# Substitutions in a minibinder against the kinase PknK

The target is the serine/threonine-protein kinase PknK from the Klebsiella/Raoultella group, possibly a single domain of it.

Target sequence: MKIASLSPALQNDPEHLLRNIRGGTRSIARYLKEVVLDPLPEEVLDFLVKTSFLNRVNAGLCNAVTGRDDGKAMLAWIERHNLFLSALDEQGYWFRYHPLLQETLRAILQQSNDIYPKQLHELASHWFVEQRLWSEAVRHALAAGSPFIAPDRMAPARSHWRKKGI

Starting minibinder: SGLLREVFEAFVSSTKELKENYRSGIKSGSLSPEEAKAYREEIKARKKKRKEMYKLLKEDEAKQ

Co-folded model of the target and the binder:
């Protein structure tokens, strides 16, 4: 147990804590790395880094991208530990990482010698095809063919391509 | 280089299945007017999306 734990504010309102950090974006990124990411178990950090390129996540998508079979338990752990994961729907099926955390994780991903973003995009594209989420499948397929910078040619907005329970 | 073509071909196959389901439903009389309209609107949207995807595919293959 850390005697100087992350504070009750982080446990109850992480976004409020982030707003109160003094300094620019570089100060926030250093805080996130040193205080939030460095103490994490290696497999949790690896999971976060490998899924950080995704605009939104769920257990199945995370499993497809990471090669794991415990994405549901991992996301629940991340949510329980206040690691800046927000549900996007009432069912708690889709989640999003906080943009500042995601940016920090993506920087780690970009600097990694062992993780290949092209392969991650290919895995994501295949999963989105299986889900019949065509706009996302196309976006990731395009990103897999580029030198790390994903073209933003397909809007993720309303699409008659998917049958969804609107 | 081949991934976007795979996605495109999967989309075309999915659209063929949608059209077959529509035709079967019309033939059997199993579709309400609302369901039939929903199929026609989705098929129309798929035609537009196919053109967009094909344009992207040809641009991608030209870079290869």
């Amino acid at each position: 147990m850390k005697i100087a734990s992350l504070s009750p504010a982080l446990q109850n309102d992480p976004e409020h804590l982030l707003r109160n950090i003094r300094g620019g974006t570089r100060s926030i990124a250093r805080y996130l790395k040193e205080v939030v990411l460095d103490p994490l178990p290696e497999e949790v950090l690896d999971f976060l880094v490998k899924t950080s390129f995704l605009n939104r996540v769920n257990a199945g998508l995370c499993n497809a991208v990471t090669g794991r079979d415990d994405g549901k338990a991992m996301l629940a752990w991340i949510e329980r530990h206040n690691l800046f994961l927000s549900a996007l729907d009432e069912q708690g099926y889709w989640f999003r990482y906080h943009p500042l955390l995601q940016e920090t994780l993506r920087a780690i991903l970009q600097q990694s010698n062992d993780i290949y973003p092209k392969q991650l995009h290919e895995l994501a594209s295949h999963w989105f095809v299986e889900q019949r989420l065509w706009s996302e499948a196309v976006r990731h397929a395009l990103a897999a063919g580029s030198p790390f910078i994903a073209p933003d040619r397909m809007a993720p907005a309303r699409s008659h391509w998917r049958k969804k329970g609107i | 280089s081949g991934l976007l073509r795979e996605v495109f071909e999967a989309f075309v196959s999915s659209t063929k299945e949608l059209k077959e389901n529509y035709r079967s439903g019309i033939k059997s009389g199993s579709l309400s007017p609302e369901e039939a309209k929903a199929y026609r609107e989705e098929i129309k949207a798929r035609k537009k999306k196919r053109k967009e995807m094909y344009k992207l595919l040809k641009e991608d293959e030209a870079k290869q």

Nothing here is measured in a lab; every structure and every effect is a computed prediction.

## Glutamate 42 to phenylalanine

The starting design is the first reference. Its Glu42, in helix 2, only grazes the target's His160 and Trp161. With phenylalanine there, the mutant ranks far worse. It has no reliable binding pose, so the cause is unclear, though a bulky nonpolar ring may suit this spot poorly.

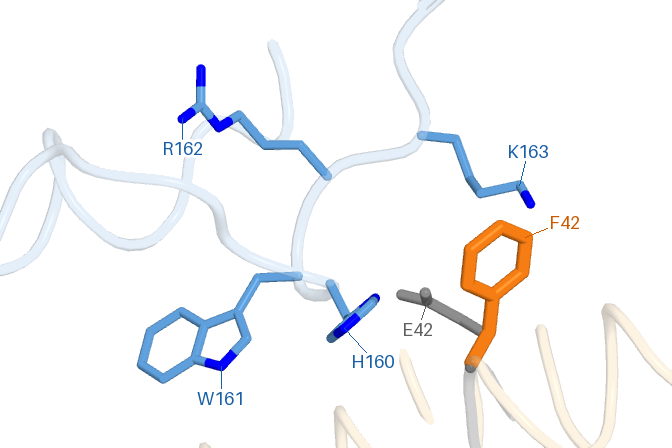
Glutamate 42 to phenylalanine, overlaid on the reference pose near His160 and Trp161, with the old side chain gray, the new one orange and target residues blue. Throughout, dashed lines are the polar contacts of just the one model drawn; the text goes by what most predictions agree on, which may be fewer bonds.

## Lysine 49 to phenylalanine

Lys49, in binder helix 2, hydrogen bonds to the target's Ser135. This substitution is predicted to stabilize the complex, and the mutant becomes the reference. Phe49 lies against the target's Trp134, Ser135, Met154 and Ala157. Elsewhere, the binder's Leu18 and Ala38 now reach the target's Trp161, and Leu18 also meets Ile166. Burying a ring in these largely nonpolar surroundings probably outweighs the lost hydrogen bond.

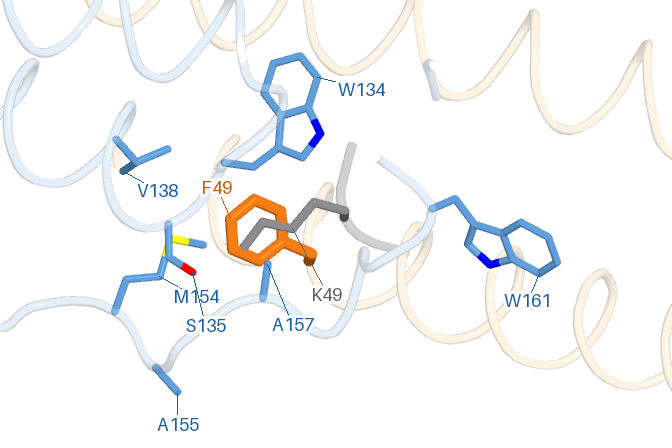
Lysine 49 to phenylalanine, with the target's Trp134, Ser135, Met154 and Ala157.

## Leucine 3 to alanine and valine 7 to threonine

Both positions are in binder helix 1. Leu3 rests on the target's Glu122, Ser125, His126 and Ala141, and Val7 on Val129 and Ala137. The double mutant ranks far below the reference and cannot be placed on the target with confidence. Alanine removes nonpolar bulk and threonine brings a hydroxyl to a hydrophobic patch, so either could be responsible.

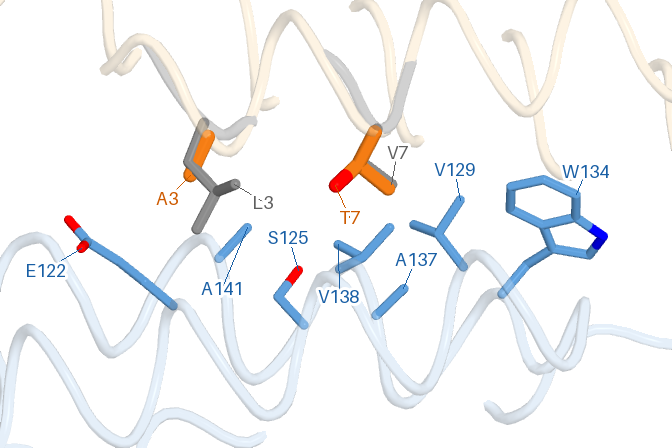
Leucine 3 to alanine and valine 7 to threonine, overlaid on the reference pose near the target's Glu122, Val129, Ala137 and Ala141.

## Alanine 10 to leucine

Ala10, in binder helix 1, sits against the target's Trp134. Predicted affinity is much lower with leucine. Leu10 still touches Trp134, but the binder's Leu18 loses Trp161. The larger side chain may nudge the helix out of place where there is room for little more than a methyl group.

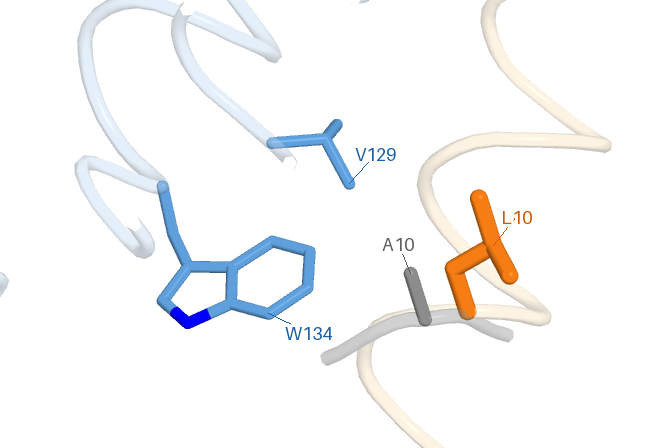
Alanine 10 to leucine, beside the target's Val129 and Trp134.

## Leucine 3 to phenylalanine and glutamate 52 to lysine

The binder's Leu3 contacts the target's Glu122, Ser125, His126 and Ala141, while Glu52, in helix 2, brushes Met154. Together these substitutions are predicted to destabilize the complex greatly. Phe3 keeps its neighbors except His126, and Lys52 finds no lasting partner. The binder's Leu18, Ala38 and Tyr39 all lose the target's Trp161. An ill-fitting ring or the reversed charge could unsettle the binder, but their effects cannot be separated.

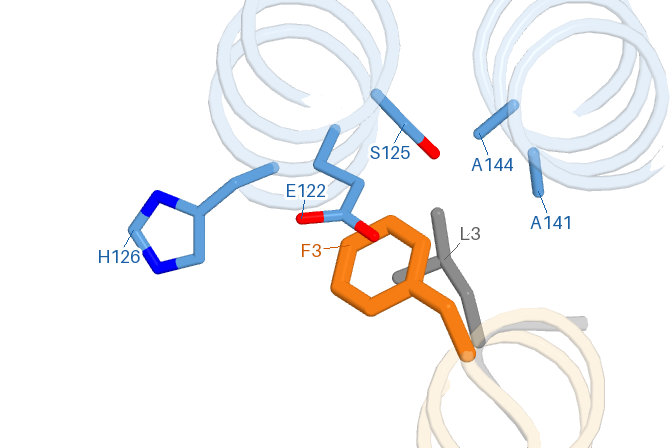
Leucine 3 to phenylalanine, with the target's Glu122, Ser125, His126 and Ala141.

## Alanine 38 to glutamate

Ala38, in binder helix 2, lies against the target's Trp161. The glutamate mutant ranks worse. Glu38 only skims the target's Arg158, His160 and Trp161, and the binder's Phe49 loses Ala157. A small nonpolar contact seems to suit the tryptophan better than a carboxylate that gains no salt bridge.

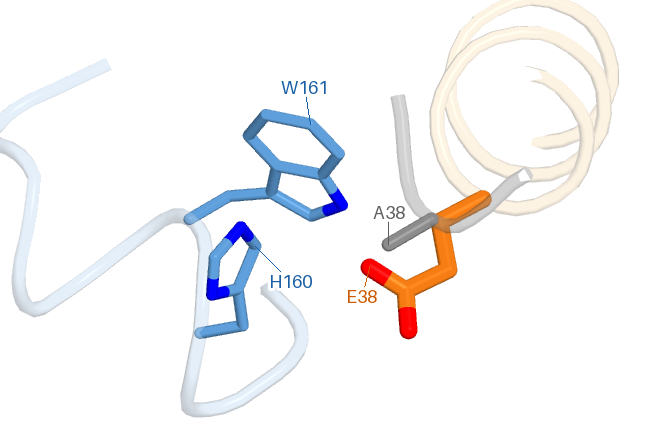
Alanine 38 to glutamate, near the target's His160 and Trp161.

## Glutamate 42 to glutamine and alanine 45 to tyrosine

In the current reference, the binder's Glu42 hydrogen bonds to the target's Ser159 and leans on Trp161. Ala45, a turn along helix 2, touches the target's Arg158. Predicted affinity is far lower for this pair.

Gln42 retains only Trp161, and Tyr45 makes glancing contact with Ser135 and the target loop from Ala155 to Ala157. The binder's Glu17 gains a salt bridge to Arg132, but Leu18 and Tyr39 lose Trp161, and Phe49 loses Ala157. The missing hydrogen bond, crowding by tyrosine, or both may disturb the loop.

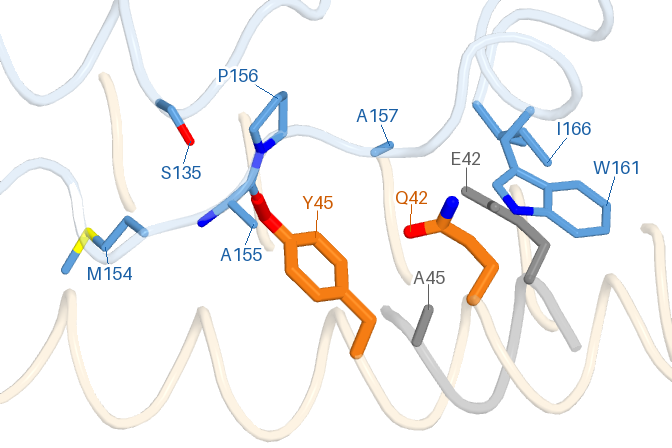
Glutamate 42 to glutamine and alanine 45 to tyrosine, with the target's Ser135, Ala155, Pro156, Ala157 and Trp161.

## Tyrosine 39 to phenylalanine

Tyr39, in binder helix 2, also meets the target's Trp161. Removing its hydroxyl is predicted to destabilize the complex. Phe39 keeps the contact, while the binder's distant Lys63 comes close to the target's Arg153. Repulsion between these positive charges may contribute, but the contacts do not show why the hydroxyl matters.

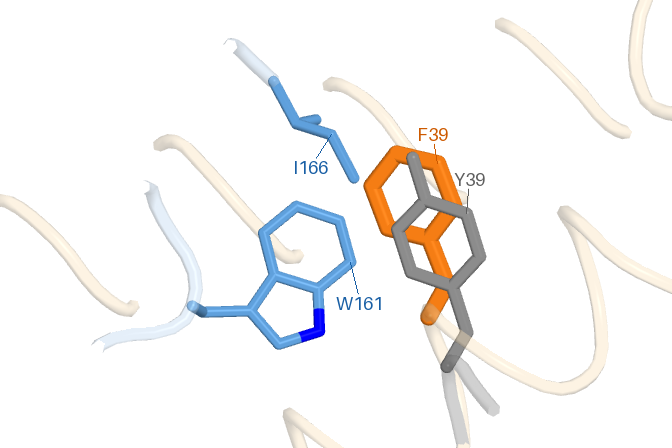
Tyrosine 39 to phenylalanine, beside the target's Trp161 and Ile166.

## Glutamate 52 to glutamine

The binder's Glu52 makes only slight contact with the target's Met154. With glutamine, the design ranks much worse. Yet Gln52 settles against Met154 and hydrogen bonds to the backbone of Ala155, so the contacts do not explain the result. The negative charge, also absent from the earlier Lys52 mutant, may be useful near this arginine-bearing target loop.

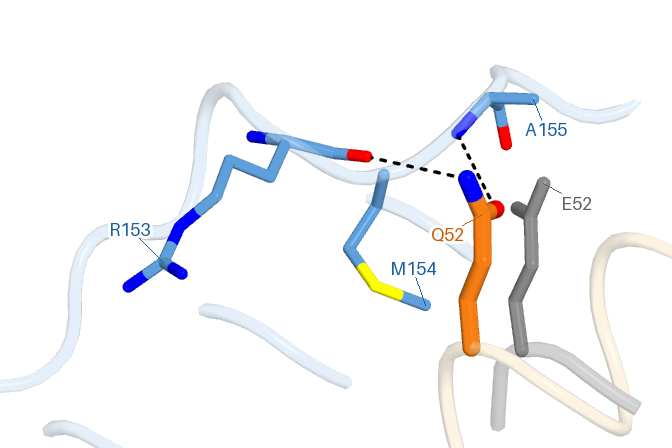
Glutamate 52 to glutamine, with the target's Arg153, Met154 and Ala155.

## Glutamate 6 to aspartate

Glu6, in binder helix 1, lightly touches the target's His126. Shortening it gives a much lower predicted affinity. Asp6 has no stable target contact, and the binder's Leu3 and Phe49 lose His126 and Ala157, respectively. These small changes hardly account for so large an effect, although aspartate's poor fit within helices might contribute.

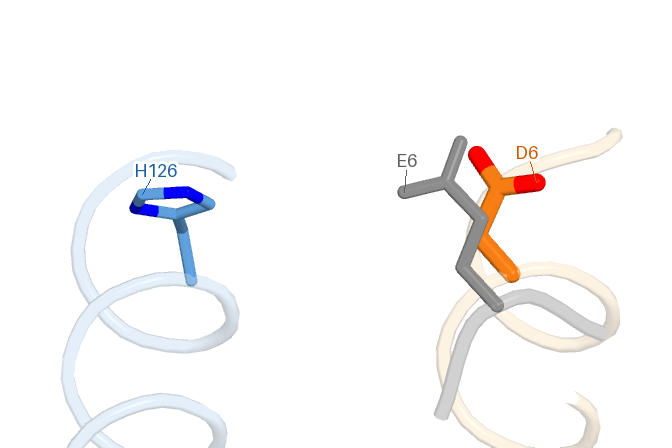
Glutamate 6 to aspartate, near the target's His126.

## Methionine 53 to leucine

Met53, in binder helix 2, rests on the target's Val138. The leucine mutant ranks worse than the reference. Leu53 touches the same valine, so no lost contact explains the difference. Methionine's flexible, unbranched chain may simply follow the surface more closely.

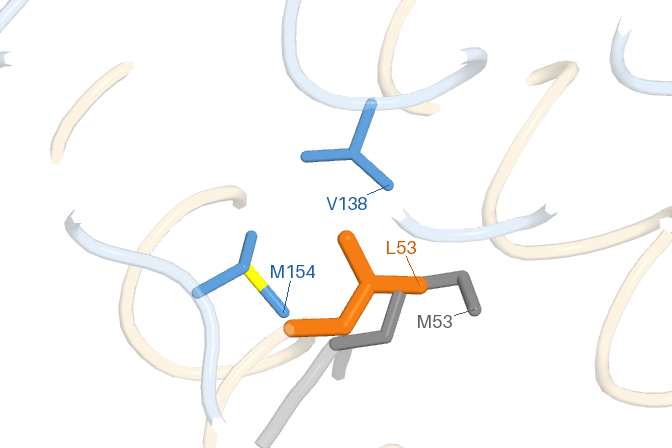
Methionine 53 to leucine, with the target's Val138 and Met154.

## Phenylalanine 11 to methionine and leucine 56 to tryptophan

Phe11, in binder helix 1, lies against the target's Trp134, and Leu56, in helix 2, against Arg153 and Met154. The pair is predicted to destabilize the complex severely, and no dependable pose emerges. Methionine gives up an aromatic contact and tryptophan may be too large for its site, but neither is tested alone.

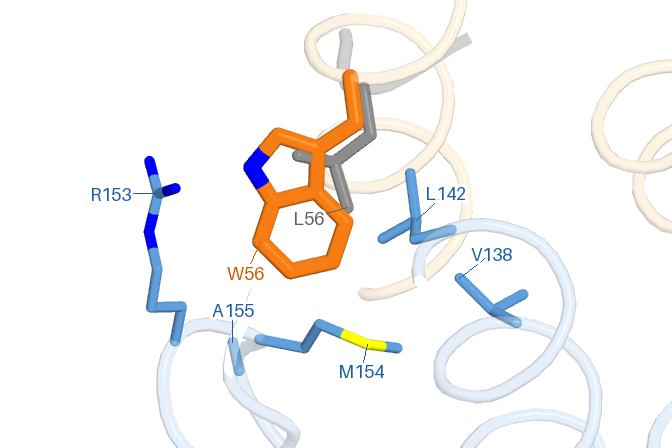
Leucine 56 to tryptophan, with the target's Val138, Leu142, Arg153 and Met154.

## Phenylalanine 11 to leucine and leucine 18 to alanine

Along binder helix 1, Phe11 contacts the target's Trp134, and Leu18 contacts Trp161 and Ile166. This mutant ranks far worse, and its position on the target is uncertain. Trimming nonpolar surface at both tryptophans plausibly leaves too little to hold the helix, though each substitution's share is unknown.

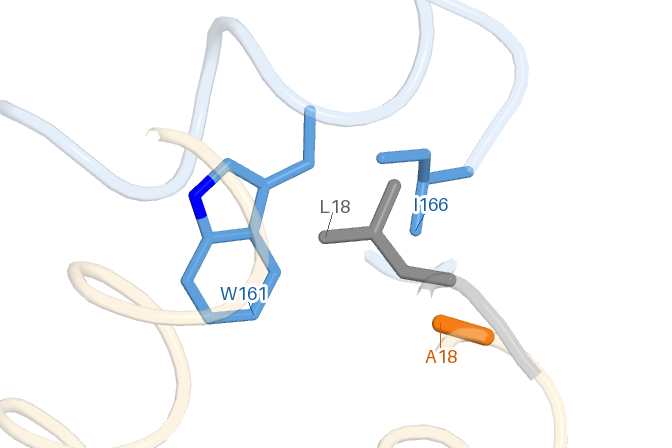
Leucine 18 to alanine, near the target's Trp161 and Ile166.

## Glutamate 42 to glutamine and glutamate 59 to glycine

In binder helix 2, Glu42 engages the target's Ser159 and Trp161, and Glu59 forms a salt bridge with Arg153. Predicted affinity is far lower when both are replaced.

The binder shifts, leaving Gln42 just within reach of the target's Lys164, Gly165 and Ile166, and Gly59 without a steady contact. The binder's Leu18 and Ala38 lose Trp161, and Leu18 also loses Ile166. Gln42 is shared with an earlier low-ranking pair, which makes it a suspect, but glycine could also loosen the helix.

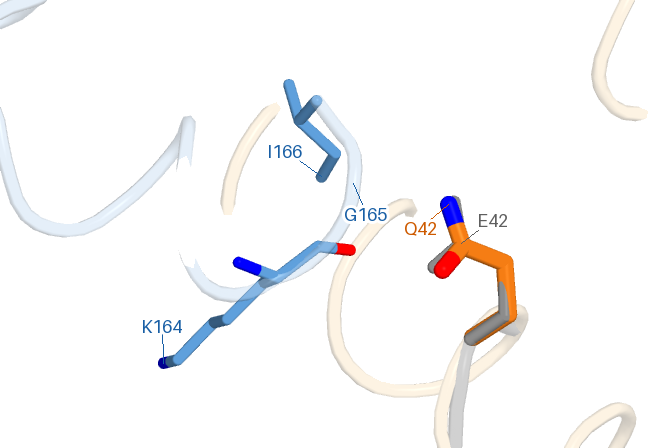
Glutamate 42 to glutamine, with the old binder overlaid on the new pose near the target's Lys164, Gly165 and Ile166.

## Glutamate 59 to methionine

Here the binder's Glu59, the salt-bridge partner of the target's Arg153, changes alone. The mutant ranks about level with the reference, which is retained. Met59 makes no persistent target contact, so the bridge appears dispensable, perhaps because water competes for both charges. Its loss alone is therefore unlikely to explain the preceding result.

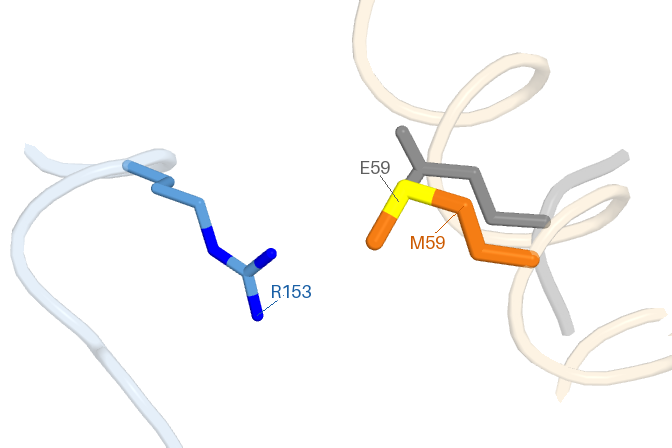
Glutamate 59 to methionine, near the target's Arg153.

## Leucine 56 to isoleucine

The binder's Leu56 nestles against the target's Arg153 and Met154. Its isomer is predicted to destabilize the complex strongly. Ile56 keeps Met154 but trades Arg153 for Leu142. The binder's Glu42 gains the target's Ile166, while Leu18, Ala38 and Tyr39 all lose Trp161. Branching next to the backbone may alter how helix 2 sits, with effects far along the interface.

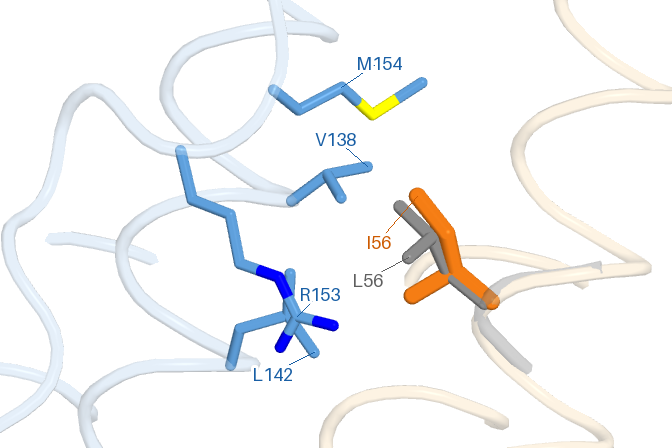
Leucine 56 to isoleucine, with the target's Leu142, Arg153 and Met154.

## Glutamate 6 to serine

The binder's Glu6 has only its faint contact with the target's His126. With serine, predicted affinity is essentially unchanged, and the reference stays. Ser6 has no steady partner, and again Leu3 loses His126 and Phe49 loses Ala157. Since aspartate causes the same losses, they cannot explain its penalty, which seems specific to that side chain.

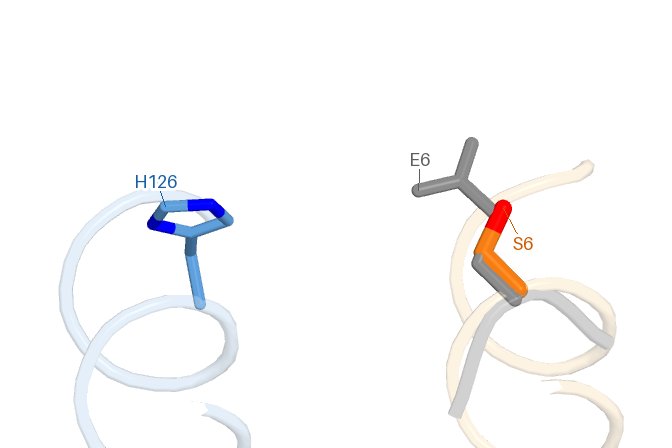
Glutamate 6 to serine, near the target's His126.

## Serine 13 to lysine and serine 14 to aspartate

In binder helix 1, Ser13 has no regular target contact, while Ser14 touches the target's Trp134. The double mutant ranks better and becomes the reference.

Lys13 also has no steady partner. Asp14 keeps Trp134 and lies against the target's Arg132, forming a salt bridge with it. The binder's Glu42 gains another bridge, to Arg158, while Leu18 loses Ile166 and Phe49 loses Ala157. The new charge pairs are a plausible reason for the gain, but a contribution from Lys13 cannot be excluded.

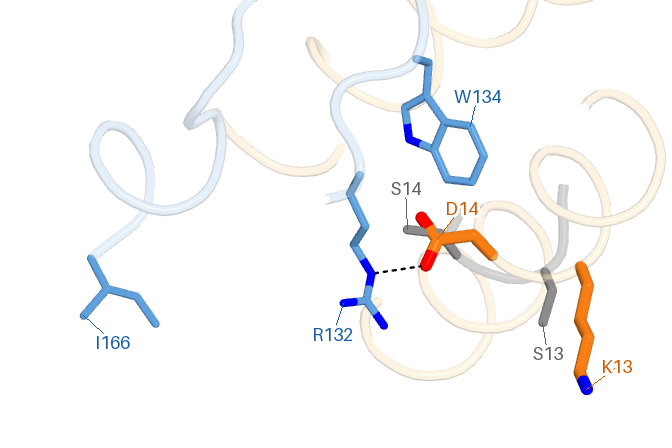
Serine 13 to lysine and serine 14 to aspartate, with the target's Arg132, Trp134 and Ile166.

## The final design

The best design carries lysine 49 to phenylalanine, serine 13 to lysine and serine 14 to aspartate. It ranks far better than the start, and its interface is predicted with confidence.

Final sequence: SGLLREVFEAFVKDTKELKENYRSGIKSGSLSPEEAKAYREEIKARKKFRKEMYKLLKEDEAKQ

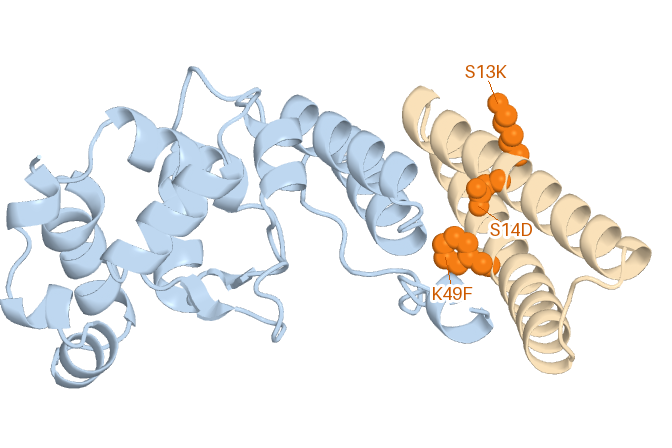
The final complex, with the target pale blue, the binder pale orange and the side chains that differ from the start as orange spheres.

## What the predictions favor

The predictions favor a closely fitted nonpolar core. The target's Trp134 is surrounded by a small side chain at binder position 10 and aromatic rings at 11 and 49. The binder's Leu3, Leu4, Val7 and Met53 cover the helical surface around the target's Val129, Ala137, Val138, Ala141 and Leu142, and Leu56 meets Arg153 and Met154. The target's Trp161 is held by Leu18, Tyr39 and Glu42, and contacts there are lost in several low-ranking mutants. Support for positions 3, 7, 11 and 18 comes only from paired substitutions, and position 4 is untested.

Around this core, the favored binder has acidic side chains: Asp14 facing the target's Arg132, Glu42 facing Arg158, and Glu52 beside Met154. Position 59 tolerates methionine, and position 6 tolerates serine.

The predictions argue against leucine at binder positions 10 and 53, isoleucine at 56, aspartate at 6, glutamate at 38, phenylalanine at 39 or 42, and glutamine at 52. Even substitutions that look conservative can carry a large predicted cost on this target.